Target, an anti-sigma factor antagonist (possibly a single domain of it): MALPQLNVHRHDRNTHALLTLAGEIDLTTAPLVRAALTECLRDGIRTVDVDLTAITFCDGSGLNAFLTAYQIAHEAGTTVQLHHPPPPTARVIEITGSGFLLHELHALPRTPAARRVPAASGGAL

Starting binder, an 88-residue minibinder: MEEEEESIEERIEIFLRYLRADFKTAVERFKRRRGRPLTKDEIKEYIFDLLFGYLQAKLKSEELAERIIEEEYSDEIEEMAEEVAGLQ

Predicted starting complex, target first:
């Protein structure tokens, strides 16, 4: 009938997984996010990057799935980072003190050499 | 120190304020997608799971998170669930 409310695509490279999520994360779809993250851990992934660029809605259920997965991964020595959360989601992450989920959205080092590098054509990525 | 860190209690209260703002939309979306309202017990479990996921990540301890919720927030969760169930 209609396309799924949430699509999850996983691409692995070595022990790194990129999860690309598209659509809406709410009470009904959050279990799919949780399952995907759990499967990464079961498969021995050491670094999970979650791309939220194509997410159009994410509420507390979505935040919870990420928080839960982050803690489980952390105990297993696996990193989980969110990238490009929708602005309302990013705001809630900040307000609640959950910034460890973002871990520098742009992976910038502490020292901001990338801020003003006149000769740096490529920069941060 | 000029850099005041919020207590865990303050962080919980901020998080609960966020949850309350979200609940009406969450149950409406569930009903629309699943064709039925959530039961009160499902709403309680939903609220518990949200707070637990938050706390266990913040405290790095499932056991401490569960105890805090059971000892400090059980009545509030019950009250929130009752309110939300009445919105459906």
């Amino acid at each position: 009938m209609a396309l799924p409310q949430l699509n999850v695509h996983r691409h692995d490279r070595n022990t790194h997984a990129l999860l690309t999520l598209a659509g809406e994360i709410d009470l009904t779809t959050a279990p799919l996010v949780r399952a995907a993250l759990t499967e990464c851990l079961r498969d021995g992934i050491r670094t999970v990057d979650v791309d939220l660029t194509a997410i159009t809605f994410c509420d507390g259920s979505g935040l919870n799935a990420f928080l839960t997965a982050y803690q489980i991964a952390h105990e297993a020595g696996t990193t989980v980072q969110l990238h490009h959360p929708p602005p309302p989601t990013a705001r809630v992450i900040e307000i609640t003190g959950s910034g460890f989920l973002l871990h520098e959205l742009h992976a910038l080092p502490r020292t901001p050499a990338a801020r003003r590098v006149p000769a740096a054509s490529g920069g941060a990525l | 120190m000029e850099e005041e860190e919020e207590s865990i209690e303050e962080r919980i209260e901020i998080f609960l304020r966020y949850l309350r703002a979200d609940f009406k939309t969450a149950v409406e979306r569930f009903k629309r997608r699943r064709g039925r309202p959530l039961t009160k017990d499902e709403i309680k479990e939903y609220i518990f799971d949200l707070l637990f996921g938050y706390l266990q990540a913040k405290l790095k301890s499932e056991e401490l998170a569960e105890r805090i919720i059971e000892e400090e927030y059980s009545d509030e969760i019950e009250e929130m669930a009752e309110e939300v169930a009445g919105l459906q």

At one side of the target's site, loops present the acidic Glu24, Asp26 and Asp59 alongside Leu27, Thr28 and Phe57. The rest is mostly helical, running from Gly60 past Leu67 to Glu75 and taking in Val92, Ile95 and Thr96. All structures and binding outcomes here are computed, and none has been checked by experiment.

Each step makes substitutions in the binder and is compared with the best design so far, initially the starting one.

## Step 1

Problem. Binder Asp22 hydrogen-bonds to the backbone of target Gly60, near the like-charged Asp59. Binder Arg34 and Tyr46 rest on target Thr28 and Leu27. True or false: Asp22→Leu, Arg34→Val and Tyr46→Arg together would favor binding.

Solution. False; predicted binding is far worse, with no reliable docking arrangement. Leucine cannot make aspartate's side-chain hydrogen bond, but any of the substitutions could be responsible.

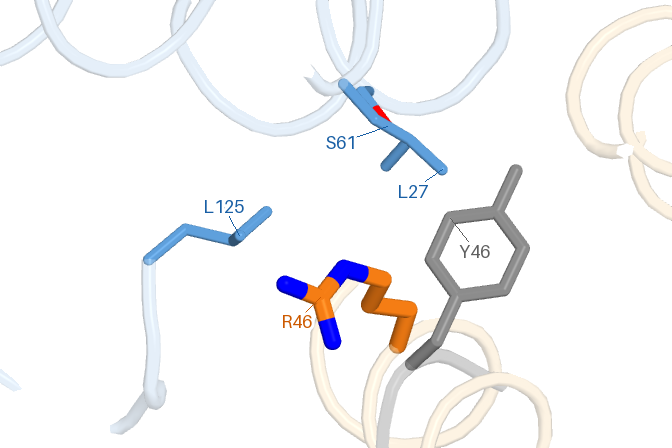
Tyr46→Arg near target Leu27 and Ser61, with the old side chain gray, the new one orange and target residues blue. Each close-up shows one of several predicted models, with close polar atoms joined by dashes; the text goes by what most predictions agree on, which may be fewer bonds.

## Step 2

Problem. Phe30, in the binder's first helix, lies against target Leu27 and Thr28. Could Phe30→Trp give a tighter hold?

Solution. No, the predicted hold is far looser, and the binder's placement becomes uncertain. The larger ring may not fit against this loop.

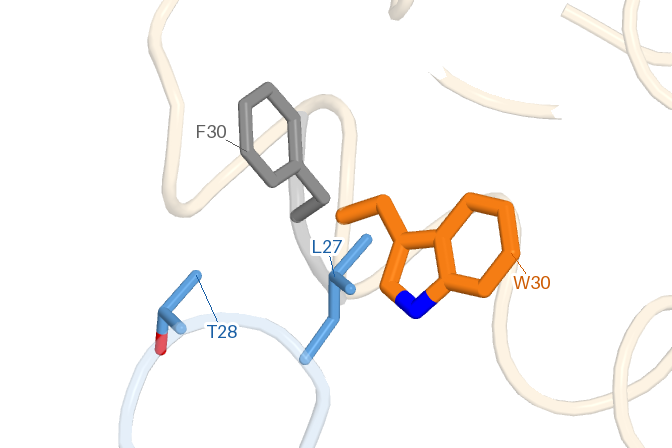
Phe30→Trp, overlaid on the earlier pose, with target Leu27 and Thr28.

## Step 3

Problem. Gln56, in the binder's second helix, contacts target Gln71. Does Gln56→Leu make a weaker binder?

Solution. Yes, it is predicted to be weaker. Leucine keeps the contact, though binder Arg33 loses a distant hydrogen bond to target Gln5. A polar neighbor may suit Gln71 better than a hydrocarbon does.

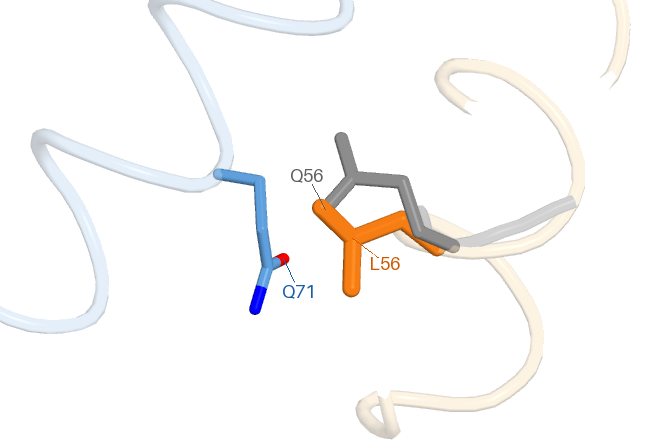
Gln56→Leu beside target Gln71, with the old binder overlaid on the new pose.

## Step 4

Problem. Ile14, in the binder's first helix, leans on target Ile95. In which direction does Ile14→Asn push binding?

Solution. Downward, in the prediction. Asparagine makes no lasting target contact, probably because a short polar side chain offers little to a nonpolar partner.

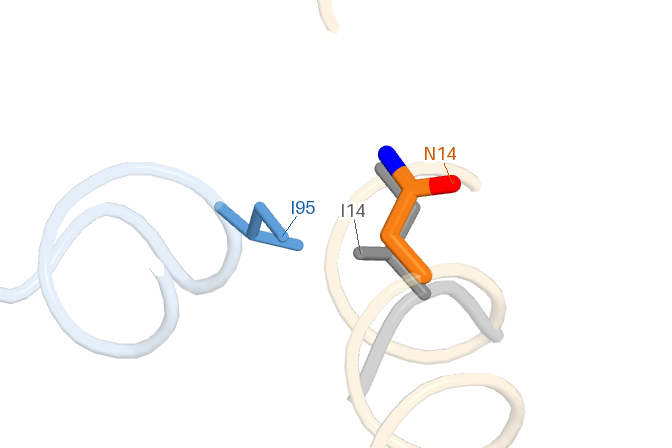
Ile14→Asn near target Ile95.

## Step 5

Problem. Leu50, in the binder's second helix, sits against target Gly60 and Asn64. Should Leu50→Glu be considered a gain-of-binding variant?

Solution. No, a large loss is predicted, and no dependable pose emerges. A negative charge is probably costly to bury here, especially near target Asp59.

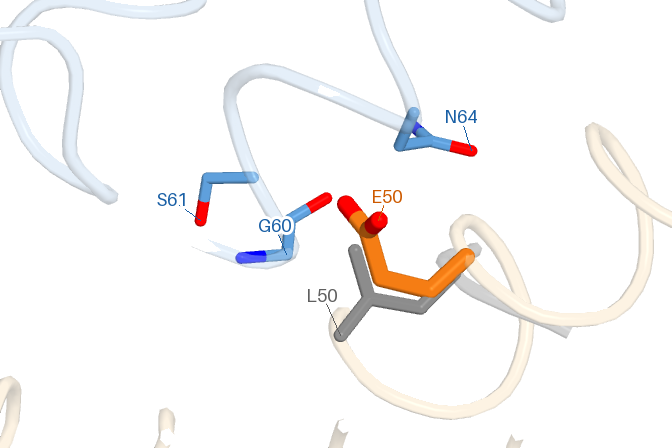
Leu50→Glu, overlaid on the earlier pose, with target Gly60, Ser61 and Asn64.

## Step 6

Problem. Glu62 and Leu64, in the binder's third helix, have no persistent target contacts. True or false: Glu62→Arg with Leu64→Lys would favor binding.

Solution. True; predicted binding improves, and both are carried forward. Arg62 forms a salt bridge with target Glu75, Lys64 stays clear of the target, and binder Tyr18 gains contact with target Ile95. The new charge pair is the likeliest explanation, though this step does not isolate it.

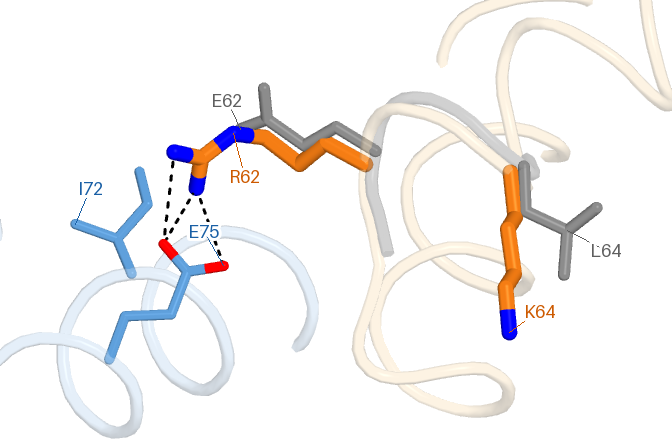
Glu62→Arg and Leu64→Lys with target Ile72 and Glu75.

## Step 7

Problem. Binder Leu50 meets target Gly60 and Asn64, while binder Leu59 and Glu72 make no regular contact. Could Leu50→Gln, Leu59→Ile and Glu72→Gln tighten the hold?

Solution. Yes, the modelled hold is tighter, and all three are kept. Gln50 retains leucine's contacts and hydrogen-bonds to the Gly60 backbone, while the other two remain off the interface. Binder Tyr18 leaves target Ile95, reaches Leu63 and Thr96, and also bonds to Gly60. A neutral amide plausibly satisfies this backbone without glutamate's charge, but the credit belongs to the set.

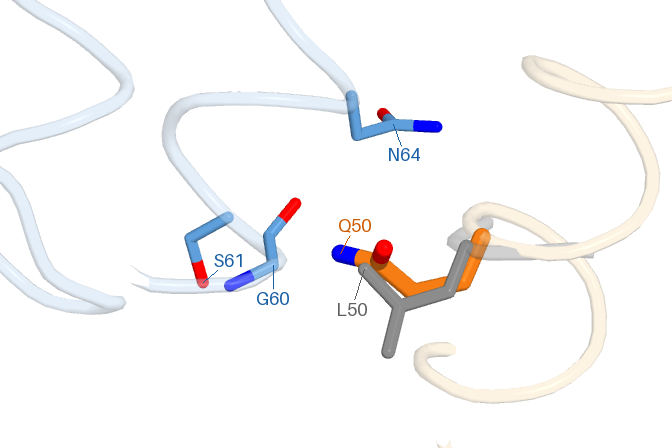
Leu50→Gln with target Gly60, Ser61 and Asn64.

## Step 8

Problem. Binder Tyr54 covers target Leu67 and Thr96 and hydrogen-bonds to the Thr96 backbone. Binder Gln56 touches target Gln71, and binder Lys58 bonds to the backbone of target Gly97. Do Tyr54→Asn, Gln56→Asp and Lys58→Val weaken the binder?

Solution. Yes, greatly, according to the prediction, which finds no convincing pose. All three side chains become shorter and may fall short of their partners; their separate effects are unknown.

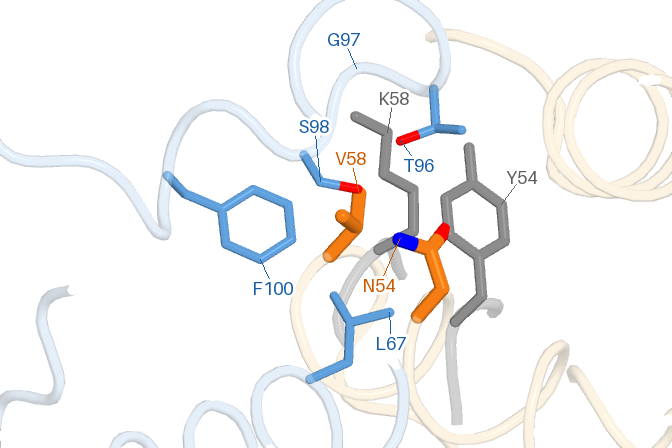
Tyr54→Asn and Lys58→Val, overlaid on the earlier pose, with target Leu67, Thr96 and Gly97.

## Step 9

Problem. Binder Tyr18 bonds to the backbone of target Gly60 and contacts Leu63, Val92 and Thr96. Binder Gly53 grazes target Asn64, Leu67 and Thr68, and binder Gln56 meets target Gln71. Which way do Tyr18→Met, Gly53→His and Gln56→Tyr push binding?

Solution. Sharply downward in the model, leaving the docking unresolved. Methionine lacks tyrosine's hydroxyl, and the new rings may crowd the target helix. Either could contribute.

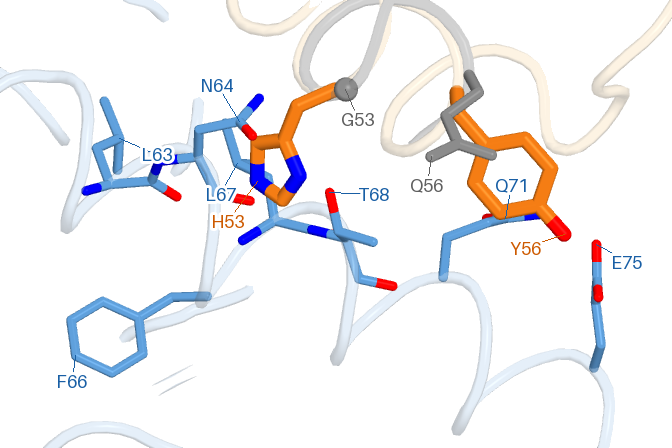
Gly53→His and Gln56→Tyr, overlaid on the earlier pose, with target Asn64, Leu67, Thr68 and Gln71.

## Step 10

Problem. Binder Phe30 now rests on target Leu27. Should Phe30→Gln count as a gain-of-binding variant?

Solution. No, it is predicted to lose heavily and has no trustworthy pose. Taken with the tryptophan result, this suggests that both phenylalanine's size and its nonpolar character matter.

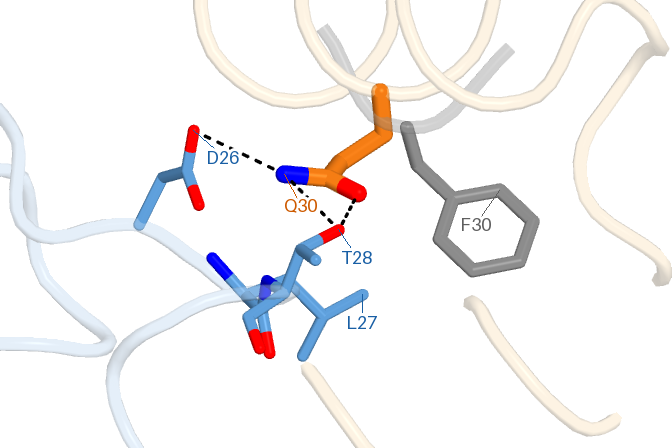
Phe30→Gln with target Asp26, Leu27 and Thr28.

## Step 11

Problem. Binder Gln50 touches target Gly60 and Asn64 and bonds to the Gly60 backbone, while binder Gln56 contacts target Gln71. True or false: Gln50→Leu with Gln56→Val would favor binding.

Solution. False; computed binding falls steeply. Both keep their packing partners, but the hydrogen bond from position 50 disappears. Binder Tyr18 also loses target Gly60, Leu63 and Val92, which its new contact with Ile95 and a bond from binder Lys58 to target Thr96 apparently cannot offset. The result agrees with steps 3 and 7 without apportioning the loss.

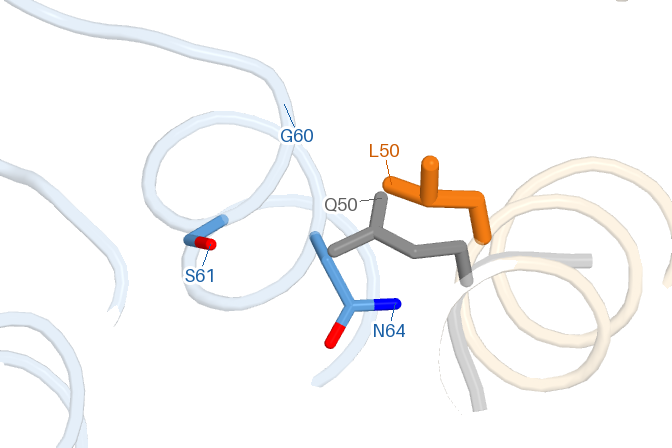
Gln50→Leu with target Gly60, Ser61 and Asn64.

## Step 12

Problem. Binder Ile14 still contacts target Ile95. Could Ile14→Phe give a firmer grip?

Solution. No, the predicted grip is much looser. Phenylalanine reaches Ile95, but binder Tyr18 loses target Leu63 and binder Lys60 loses target His74. The bulkier ring may nudge the whole binder out of position.

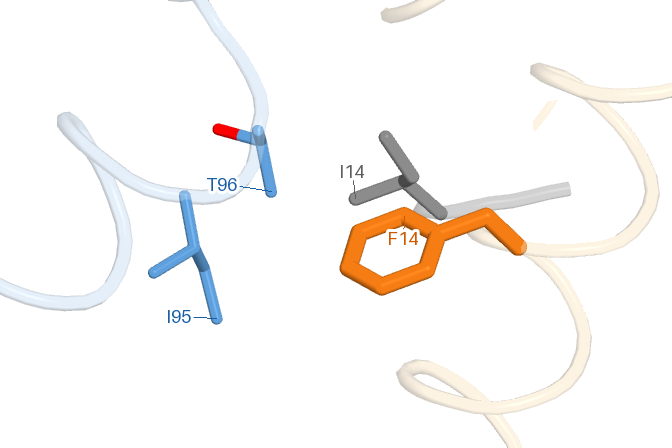
Ile14→Phe with target Ile95 and Thr96.

## Step 13

Problem. Lys60, in a binder loop, lies along target His74. Does Lys60→Ala make a weaker binder?

Solution. Yes, a much weaker one is predicted. Alanine only brushes target Gln71, and binder Tyr18 loses target Thr96. Lysine's length probably helps secure this edge of the interface.

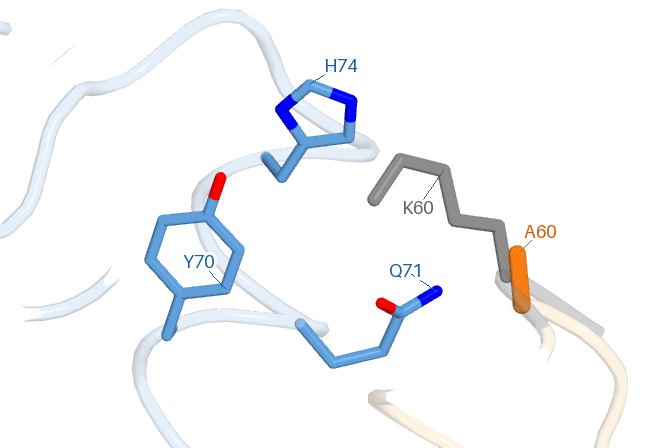
Lys60→Ala with target Tyr70, Gln71 and His74.

## Step 14

Problem. Binder Arg29 forms salt bridges with target Glu24 and Asp26 and rests on Phe57. Binder Arg34 contacts target Thr28. In which direction do Arg29→Phe and Arg34→Leu move binding?

Solution. Far downward in the prediction, with no settled pose. Removing two positive charges beside an acidic loop is a plausible cause, though neither substitution is tested alone.

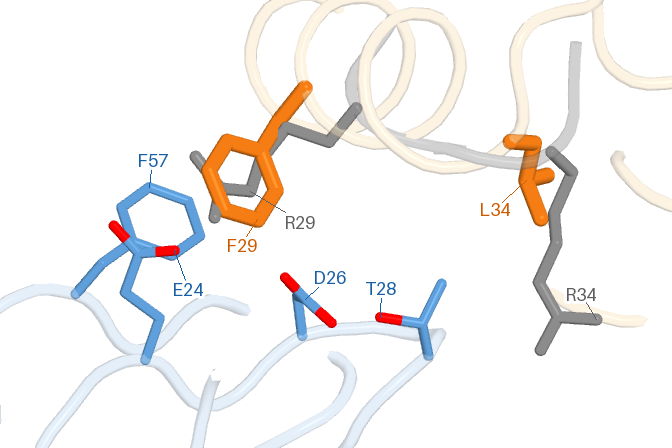
Arg29→Phe and Arg34→Leu with target Glu24, Asp26, Thr28 and Phe57.

## Step 15

Problem. Binder Arg62 pairs with target Glu75. Should Arg62→Met be considered a gain-of-binding variant?

Solution. No, predicted binding drops sharply. Methionine hardly reaches Glu75, and binder Lys60 loses target His74. Since methionine is long but uncharged, this supports the salt bridge as the source of the gain in step 6.

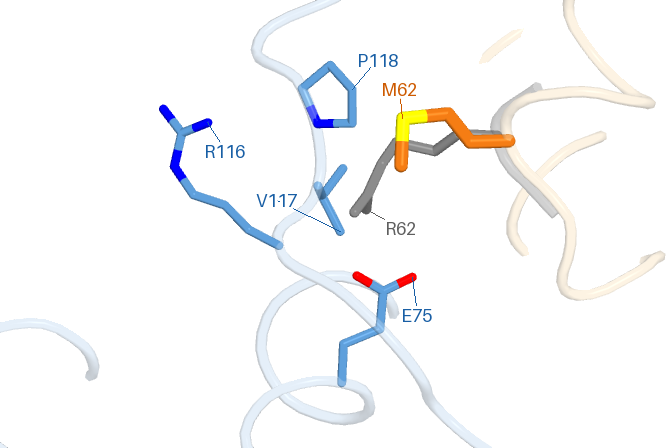
Arg62→Met near target Glu75, with the old binder overlaid on the new pose.

## Step 16

Problem. Binder Arg29 and Arg33 both form salt bridges with target Glu24 and Asp26. Arg29 also meets target Phe57, and Arg33 meets target Gln5 and Thr28. Binder Ala57 nestles against target Leu67 and Phe100. True or false: Arg29→Phe, Arg33→Asn and Ala57→Ser would favor binding.

Solution. False; binding is predicted to be far poorer, with no credible pose. The acidic pair loses both arginine partners, and serine brings a hydroxyl to a nonpolar patch. Either change in chemistry might be costly.

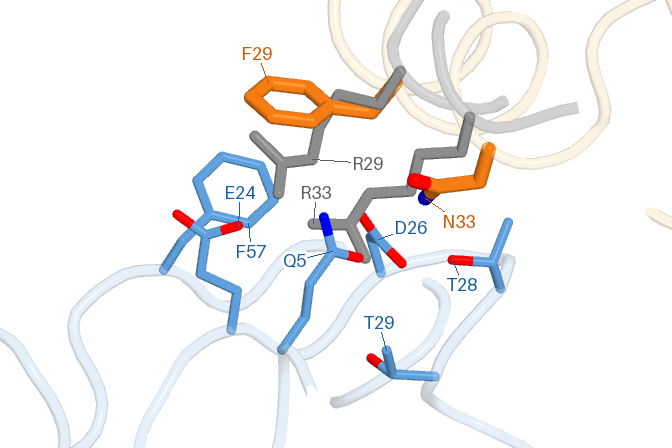
Arg33→Asn and Arg29→Phe, overlaid on the earlier pose, with target Gln5, Glu24, Asp26 and Phe57.

## Step 17

Problem. Tyr46, in the binder's second helix, rests on target Leu27 and now hydrogen-bonds to Ser61. Could Tyr46→Gln tighten the hold?

Solution. Yes, the predicted hold is far tighter, and the substitution is kept. Gln46 retains Leu27, which binder Ala26 now also touches. However, the Ser61 bond goes, binder Ile14 loses target Ile95, and binder Tyr18 loses target Leu63 and Thr96. A slimmer side chain may let Leu27 settle in better, but the contacts do not explain so large a gain.

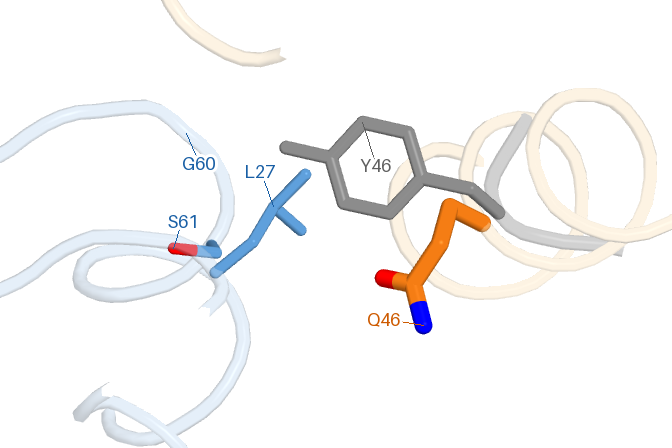
Tyr46→Gln with target Leu27, Gly60 and Ser61.

## Step 18

Problem. Thr25, in the binder's first helix, just skims target Phe57. Does Thr25→Ile weaken the binder?

Solution. No, predicted binding is about the same, and threonine stays. Isoleucine packs against Phe57, but this extra nonpolar contact seems to add little.

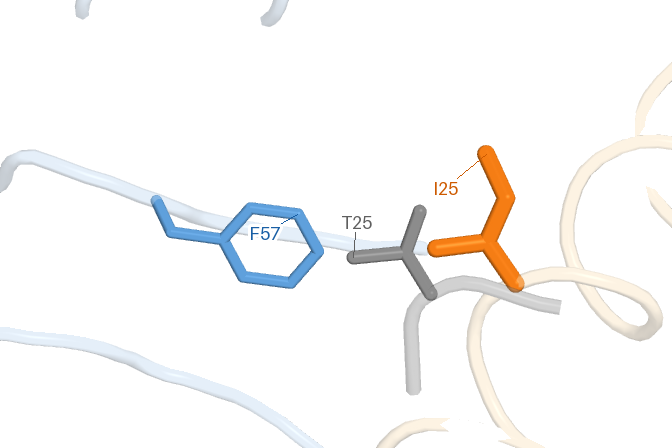
Thr25→Ile beside target Phe57.

## Step 19

Problem. Binder Phe15 contacts target Thr96, and Leu38, in a binder loop, grazes target Leu27. Binder Tyr54 covers target Leu67 and Thr96 and bonds to the Thr96 backbone. Which way do Phe15→Glu, Leu38→Gln and Tyr54→Trp push binding?

Solution. Steeply downward, as modelled, with no well-defined pose. Glutamate replaces a nonpolar ring with a charge, and tryptophan lacks tyrosine's hydroxyl. Both could disturb the fit around Thr96, though Leu38→Gln may also contribute.

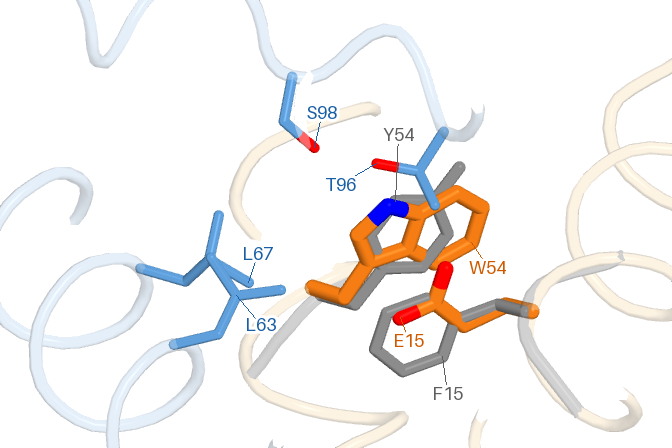
Tyr54→Trp and Phe15→Glu, overlaid on the earlier pose, with target Leu63, Leu67, Thr96 and Ser98.

## What the target favors

The best design overall comes from step 17 and carries Tyr46→Gln, Leu50→Gln, Leu59→Ile, Glu62→Arg, Leu64→Lys and Glu72→Gln. It is predicted to bind far better than the starting design, with a confidently modelled interface.

Final binder: MEEEEESIEERIEIFLRYLRADFKTAVERFKRRRGRPLTKDEIKEQIFDQLFGYLQAKIKSREKAERIIEEQYSDEIEEMAEEVAGLQ

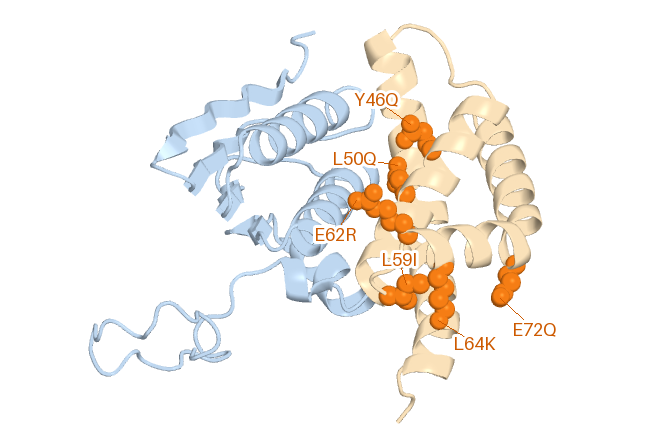
The whole final complex, with the target pale blue, the binder pale orange and side chains that differ from the start as orange spheres.

The predictions favor positive charge opposite the target's acidic patches: binder Arg29 and Arg33 at Glu24 and Asp26, and binder Arg62 at Glu75. Beside Arg62, they favor the long Lys60 against target His74.

In the middle, they favor neutral glutamines: binder Gln46 on target Leu27, Gln50 over Gly60, Ser61 and Asn64, and Gln56 at Gln71. The backbone bond from Gln50 is absent in the final model, so its fit may matter as much as that bond. The target's backbone is still engaged, at Gly60 by binder Tyr18 and Asp22, at Ile95 by Arg11, at Thr96 by Tyr54, and at Gly97 by Lys58. Binder Phe15, Tyr54 and Ala57 cover the surface formed by target Leu67, Thr96 and Phe100. The evidence for Arg29, Arg33 and these backbone and surface contacts comes only from combined substitutions or the modelled structure.

Size also counts, with phenylalanine preferred at binder position 30 and isoleucine at 14. The predictions argue against larger rings or polar amides at those two positions, a negative charge at 50, leucine at 56, alanine at 60 and loss of the positive charge at 62.